Biochemist: The target is a regulatory protein from Pseudomonadota, possibly just one domain of it: MRYSPEALMAFVETVSCGSFSAAARRLRKSQSTISTAIAHLEADLGFSLFDRSSRQPVLTEEGKRVLSYVQAILSASDRLDEVALTLSGETEARLTFVLSDTLHPDSLEELMVAV

The starting antibody Fv, numbered sequentially along its heavy (H:) and light (L:) chains, is: VH: EVHLVESGGGLVQPGRSLRLSCAASGFTFDTLSMHWVRQAPGKGLEWVSDIDVYDGSTGYADSVKGRFTVSRDNAKNSLYLQMNSLRGEDTAIYYCAKVGRGKHSSYSHAMDVWGQGTTVTVSS VL: DIQMTQSPILLSASVGDRVTITCRASQSVYLFLNWYQQRTNGSPRLLIYAASNLASGVPSRFSGSGSGTDFTLTINSLQPDDEADYYCQQAYPAHPLTFGAGTRLEIK

Folding the sequences together gives this model.
Amino acid sequence: MRYSPEALMAFVETVSCGSFSAAARRLRKSQSTISTAIAHLEADLGFSLFDRSSRQPVLTEEGKRVLSYVQAILSASDRLDEVALTLSGETEARLTFVLSDTLHPDSLEELMVAV
Amino acid sequence: EVHLVESGGGLVQPGRSLRLSCAASGFTFDTLSMHWVRQAPGKGLEWVSDIDVYDGSTGYADSVKGRFTVSRDNAKNSLYLQMNSLRGEDTAIYYCAKVGRGKHSSYSHAMDVWGQGTTVTVSS
Amino acid sequence: DIQMTQSPILLSASVGDRVTITCRASQSVYLFLNWYQQRTNGSPRLLIYAASNLASGVPSRFSGSGSGTDFTLTINSLQPDDEADYYCQQAYPAHPLTFGAGTRLEIK
């Protein structure tokens, strides 16, 4: 992935908190680390995400449009984590049951769909 | 399984103090933000206070600033709300709630687990 | 502070119906908007976070949409257990967080 997860989190947390320093505290990073990560993301995108003419970070029009895509990426990452935990638990239980009995193709398809 | 249990509610007279507790289990308390939210009888939800579990920073609704203090004890997995100078308008069910661990739910302050609530009645 | 206006205040519908509850913010909250369900004598339950993301364990008949100032919670194919109060909550700015006044959904 072209964009680091850390930079995406730094962007959204700064929007949520309304300041770089608050986002840094929330993410357990220094303010300079957060600011640098966002600056690298802006360089990779080719435009600014924040208007820095004010004391508080204000989204640019580009930033507003990017925000929903970044939120979608982070949401998909959270969903993957949830599914992975569920499948690890379900897979162990289902594999134990299947190894002690008969495997049915519809059961495997059902498991994959439930994810 | 994450579980939150509030306690410490009761009937008190105006001007008095009360301390609410929220016992947490099933998660590492020191890695999540926690909130107090109240609901007056027959009314909607009202945010009261939060505490950032990591750095201990706090926030308060204007209606309770200077009177209420949120705190935590990570060793006991407990959240507290010290309520001083209680008024009739503080009468409510008080819930504690935790913010979800997911990146998306965390930055949106989405409260994914709530306790059962404890009732505070402030009346002469 | 951000004011959150929910409508309708009261909604009556039948099992199987599709219903829509709206939430309007007094200024843009972008996608920082959550929806909660509260059944009678129950605690609030998270349904939707960040405008459109379904919370864990919530049936797919619930969905959220919107951004900025206008948000919608949609319930497809109502079930009897959907009878509840519904609240939106904004988190931009995070201090203070604010809730809508609620929508009461009654099932006929």

Structural biologist: Every structure and outcome here is a model's prediction, not an experimental measurement.

Biochemist: Are H:K103T, H:H104R and L:Y92L together expected to increase affinity?

Structural biologist: No, a decrease is expected. In CDR-H3, H:K103 lies against the target's M9 and H:H104 against L74, S75 and D78, while L:Y92 in CDR-L3 covers V15. The variant has no reliable pose, so I can't say which replacement disturbs its patch.

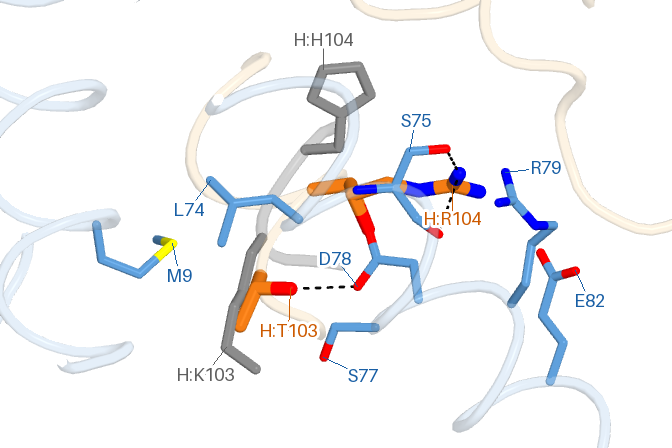
H:H104R and H:K103T near M9, L74, S75 and D78, with old side chains gray, new ones orange and target residues blue. Throughout, dashed lines are the polar contacts of just the one model drawn; only those that persist from model to model count as bonds in the text.

Biochemist: Is the variant with L:Y30R and L:L31I predicted to bind less well than the working design?

Structural biologist: Yes, the predicted binding is much weaker. In CDR-L1, L:Y30 rests on the target's L59, K64 and L67, and L:L31 on S68 and Q71. The new pose is uncertain, but arginine may be repelled by K64, and isoleucine branches closer to the backbone than leucine.

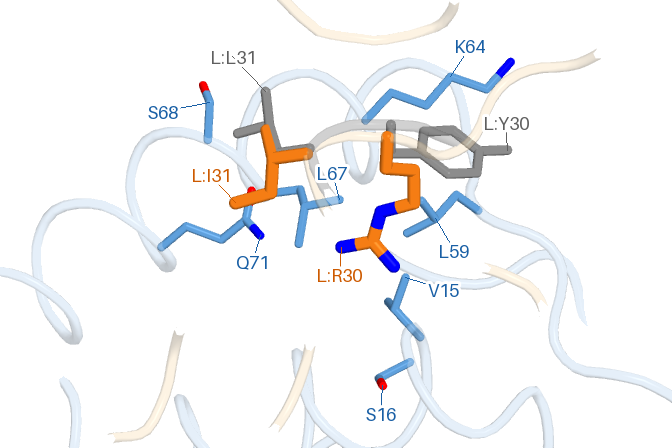
L:Y30R and L:L31I laid onto the earlier pose, near L59, K64, L67 and Q71.

Biochemist: Does a variant with H:Y107Q and L:F32Y outperform the working design?

Structural biologist: No, it is predicted to underperform badly. H:Y107 contacts V12 and Q71 and hydrogen-bonds to S16 through its backbone; L:F32 sits on V12, V15 and S16. The model can't place this variant confidently, though both mutations add polarity beside V12, which may suit that nonpolar surface poorly.

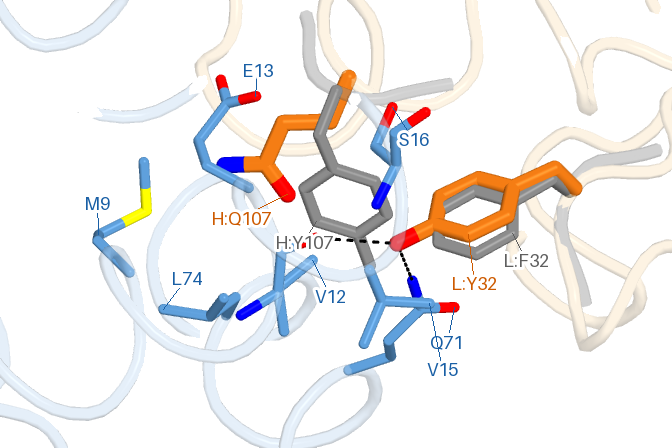
H:Y107Q and L:F32Y near V12, V15, S16 and Q71.

Biochemist: After L:Y30N and L:L31F, how well is the antibody predicted to bind?

Structural biologist: Probably less well than before, and no dependable pose emerges. Asparagine offers less surface to L59, K64 and L67, while phenylalanine might crowd S68 and Q71. Either could be responsible.

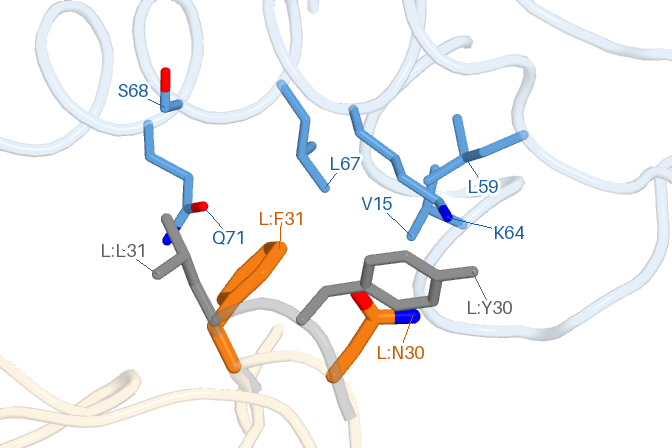
L:L31F and L:Y30N near K64, L67, S68 and Q71.

Biochemist: Any binding penalty from H:R101Y and H:Y107A?

Structural biologist: None; the prediction is a bonus, and this becomes the working design. H:101 has no lasting target contact with either side chain. H:A107 gives up the ring's packing on V12 and Q71 but keeps the backbone bond to S16. Elsewhere, H:D52 gains a salt bridge to R26, H:Y54 leans on R26, and the H:S105 backbone bonds to D78. Perhaps a smaller residue lets CDR-H3 settle, though H:Y101 could contribute indirectly.

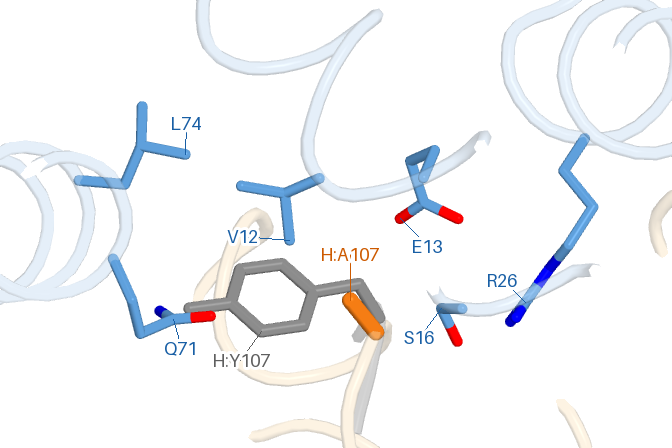
H:Y107A near V12, S16, R26 and Q71.

Biochemist: Should H:Y54E with L:Y49S raise the affinity?

Structural biologist: No, it is expected to fall. In CDR-H2, glutamate forms a salt bridge with R28 but loses tyrosine's packing on R26. The framework residue L:Y49 touches and hydrogen-bonds to S75, whereas serine makes no stable contact. Even with H:K103 gaining a salt bridge to D81, the new charge pairs apparently don't repay the loss of two rings.

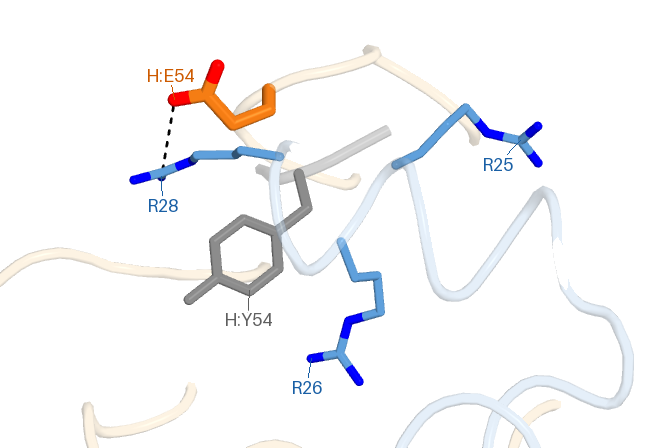
H:Y54E near R25, R26 and R28.

Biochemist: Would you expect H:S33T and L:F32L to bind less well than the working design?

Structural biologist: Yes, it is predicted to bind far less well, with no trustworthy pose. H:S33 in CDR-H1 only grazes R26, whereas L:F32 covers V12, V15 and S16. Leucine is still hydrophobic, so I suspect the flat ring matters, though threonine's extra methyl isn't cleared.

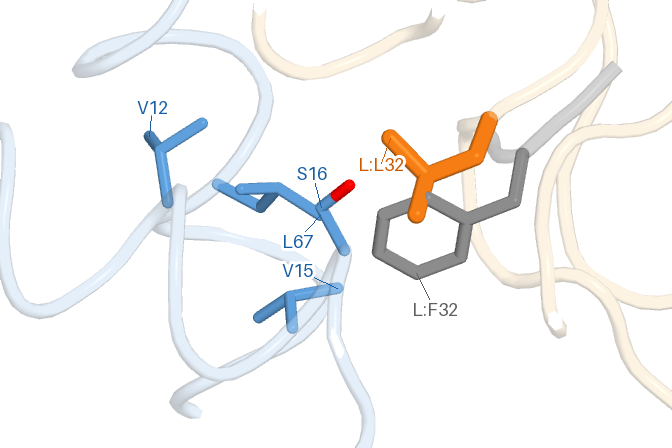
L:F32L near V12, V15 and S16.

Biochemist: Does the H:D55S and L:Y30V variant beat the working design?

Structural biologist: No, it is modelled as binding far worse. H:D55 lies against R25, and serine removes a complementary negative charge. Valine at L:30 may be too short to span L59, K64 and L67. Both ideas are inferences, since the pose is unresolved.

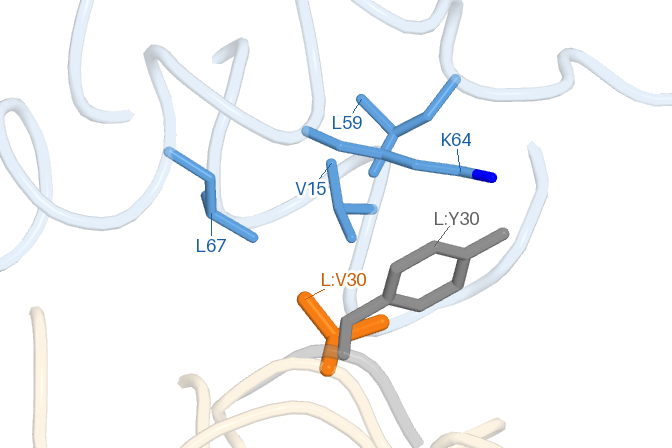
L:Y30V near L59, K64 and L67.

Biochemist: How does predicted binding fare after H:Y101F and L:L31N?

Structural biologist: Probably about as well as before, so neither is kept. H:101 still makes no regular contact with the target. L:L31 touches L67, S68 and Q71; asparagine retains only Q71 but adds a hydrogen bond to it, which looks like an even trade.

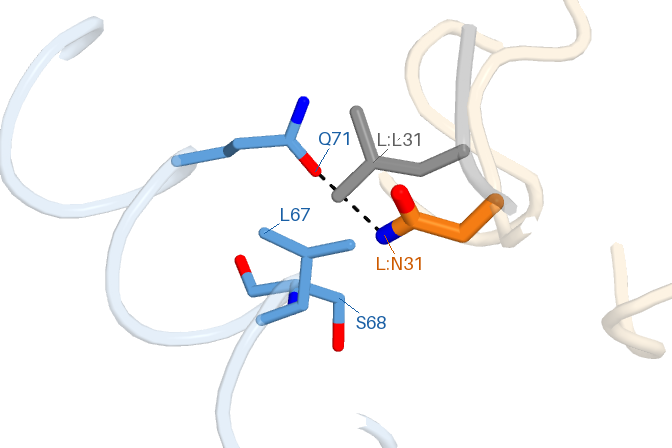
L:L31N near L67, S68 and Q71.

Biochemist: Is there a binding cost to H:D30F, H:Y54I and L:F32M?

Structural biologist: Yes, a large predicted one, and the placement becomes unreliable. The mutations remove an acid that brushes R28, a ring against R26 and R28, and the ring over V12 and V15. Every replacement of L:F32 so far accompanies a steep decline, although never as the sole mutation.

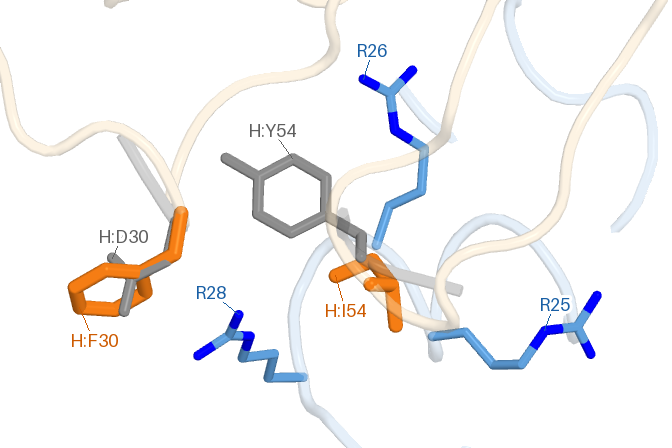
H:Y54I and H:D30F laid onto the earlier pose, near R25, R26 and R28.

Biochemist: Are H:Y54L and H:S106M expected to increase affinity?

Structural biologist: Yes, an increase is expected, and both enter the working design. H:S106 only skims E13 and R26, while methionine packs against R26, plausibly along the arginine's nonpolar stem. H:L54 has just glancing contact with R25 and R28, less than tyrosine had. L:L31 also gains a backbone bond to Q71, and L:F32 now touches Q71. Methionine seems the likelier contributor, but it isn't isolated.

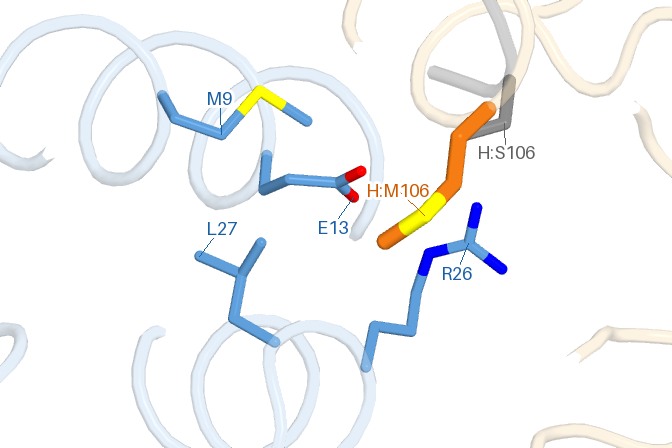
H:S106M near E13 and R26.

Biochemist: Is poorer binding expected from H:H104R with L:Y30F?

Structural biologist: Yes, it is predicted to be much poorer. H:H104 now hydrogen-bonds to Q71 and S75, packs against Q71 and L74, and reaches D78 through its backbone. Arginine touches L74 and makes a salt bridge with D78 but forfeits those hydrogen bonds, and L:Y49 stops packing on D78. L:F30 keeps K64 and L67 and adds L59, so suspicion falls on the arginine.

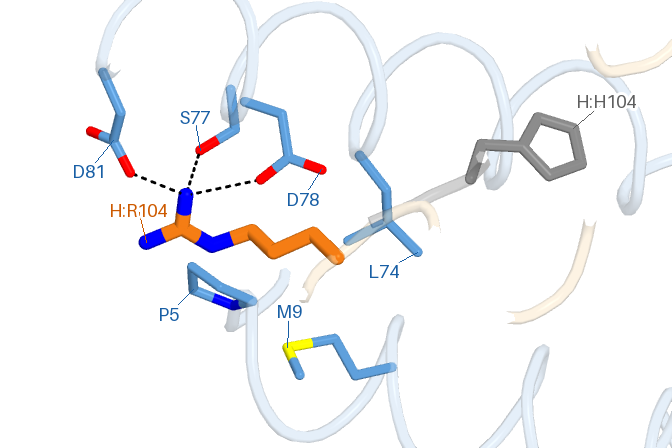
H:H104R with the old binder laid onto the new pose, near L74, D78 and D81.

Biochemist: Do H:D52F and H:A107V outperform the working design?

Structural biologist: No, they are predicted to fall far short, without a credible pose. Phenylalanine cannot replace the salt bridge from H:D52 to R26. Valine's branching might also hinder the backbone bond from H:107 to S16, but that position accommodates tyrosine in the starting design, so bulk alone is a doubtful explanation.

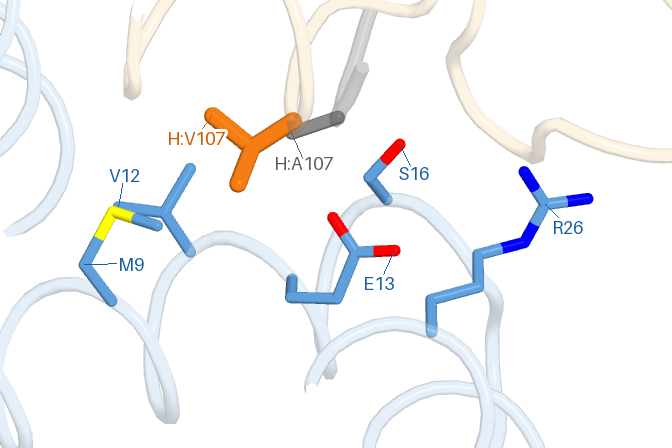
H:A107V near V12, E13 and S16.

Biochemist: How well is it expected to bind after L:Y49F and L:A50S?

Structural biologist: Probably much less well. In the working design, L:Y49 packs against D78 and hydrogen-bonds to it; phenylalanine lacks the hydroxyl and loses both contacts. L:A50 in CDR-L2 merely brushes S75, and serine makes no lasting contact. The hydroxyl is the likelier loss, consistent with the earlier L:Y49S variant.

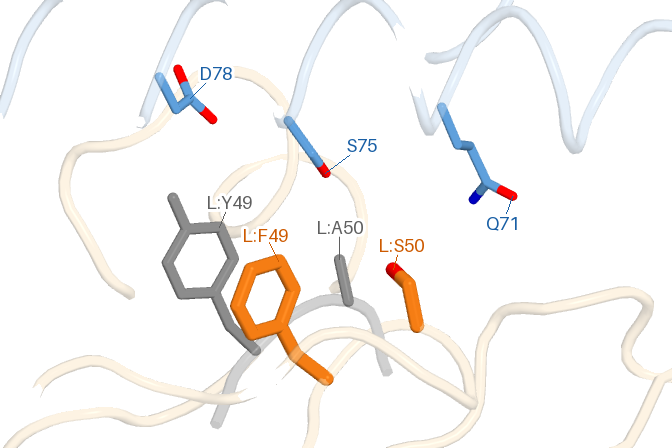
L:Y49F and L:A50S near Q71, S75 and D78.

Biochemist: Any penalty from H:L54Y, H:H104R and H:M106S?

Structural biologist: Yes, the model predicts a heavy one, and the pose shifts. H:Y54 regains packing on R28, but H:S106 loses methionine's hold on R26, and H:R104 again trades histidine's hydrogen bonds for a D78 salt bridge. Two mutations simply undo an earlier gain, and the third recurs only in variants predicted to be weaker, suggesting that histidine's fit matters more than a charge match.

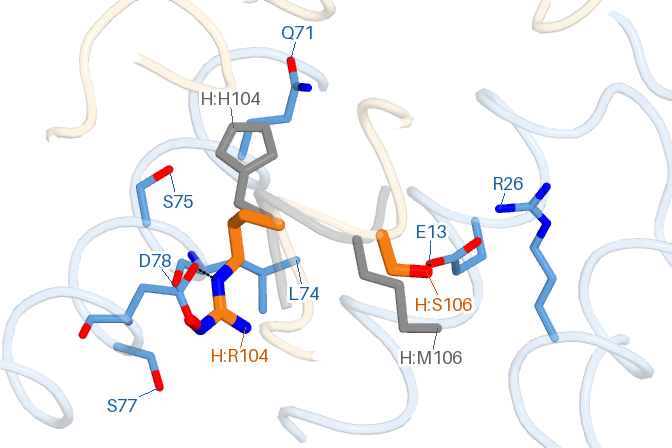
H:H104R and H:M106S near R26, Q71, L74 and D78.

Biochemist: Is higher affinity expected from H:L54Y, L:Y30F and L:A91S?

Structural biologist: Yes, it is expected to rise, and all three are kept. H:Y54 grazes R25 and R28 as leucine did, L:F30 preserves the packing on K64 and L67, and L:91 in CDR-L3 has no consistent target contact before or after. H:H109 gains a hydrogen bond to R26 while L:N53 loses one to S75. These contacts don't explain the gain, but the result strengthens the case against H:H104R in the earlier variants sharing H:L54Y or L:Y30F.

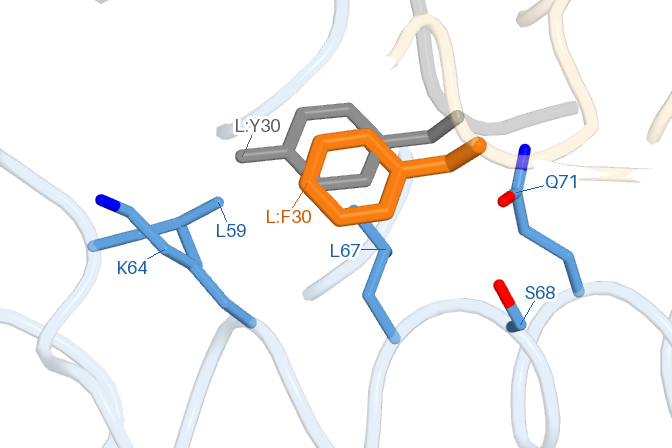
L:Y30F near L59, K64 and L67.

Biochemist: Which design is best overall?

Structural biologist: That one, with a confidently modelled interface and far better predicted binding than the start. It carries H:R101Y, H:S106M, H:Y107A, L:Y30F and L:A91S, with H:54 back to tyrosine: VH: EVHLVESGGGLVQPGRSLRLSCAASGFTFDTLSMHWVRQAPGKGLEWVSDIDVYDGSTGYADSVKGRFTVSRDNAKNSLYLQMNSLRGEDTAIYYCAKVGYGKHSMASHAMDVWGQGTTVTVSS VL: DIQMTQSPILLSASVGDRVTITCRASQSVFLFLNWYQQRTNGSPRLLIYAASNLASGVPSRFSGSGSGTDFTLTINSLQPDDEADYYCQQSYPAHPLTFGAGTRLEIK

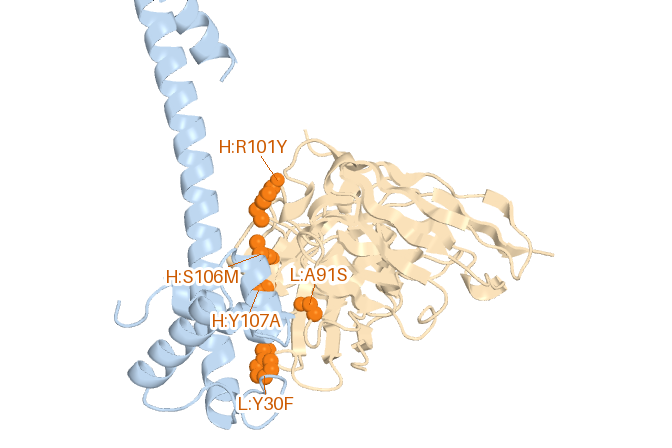
The final complex, with the target pale blue, the binder pale orange and side chains that differ from the start as orange spheres.

Biochemist: What does this target want from a binder?

Structural biologist: The predictions favor meeting the helical stretch from Q71 to D81 with well-placed polar groups: histidine at H:104 for Q71 and S75, the tyrosine hydroxyl at L:49 for D78, and lysine at H:103 for S77 and D81. The target's R26 suits an acid at H:52, methionine at H:106 and a hydrogen bond from H:H109. The nonpolar patches favor aromatic rings, with phenylalanine at L:32 over V12 and V15, and phenylalanine or tyrosine at L:30 against K64 and L67. Alanine suffices at H:107, where the backbone makes the bonds, and L:31 appears to accept leucine or asparagine beside Q71.

Since the mutations come in groups, individual credit remains an inference. Still, the predictions argue against arginine at H:104, replacing L:F32 or H:D52, removing the ring at L:30 or the hydroxyl at L:49, and giving up close packing and hydrogen bonds just to gain a salt bridge.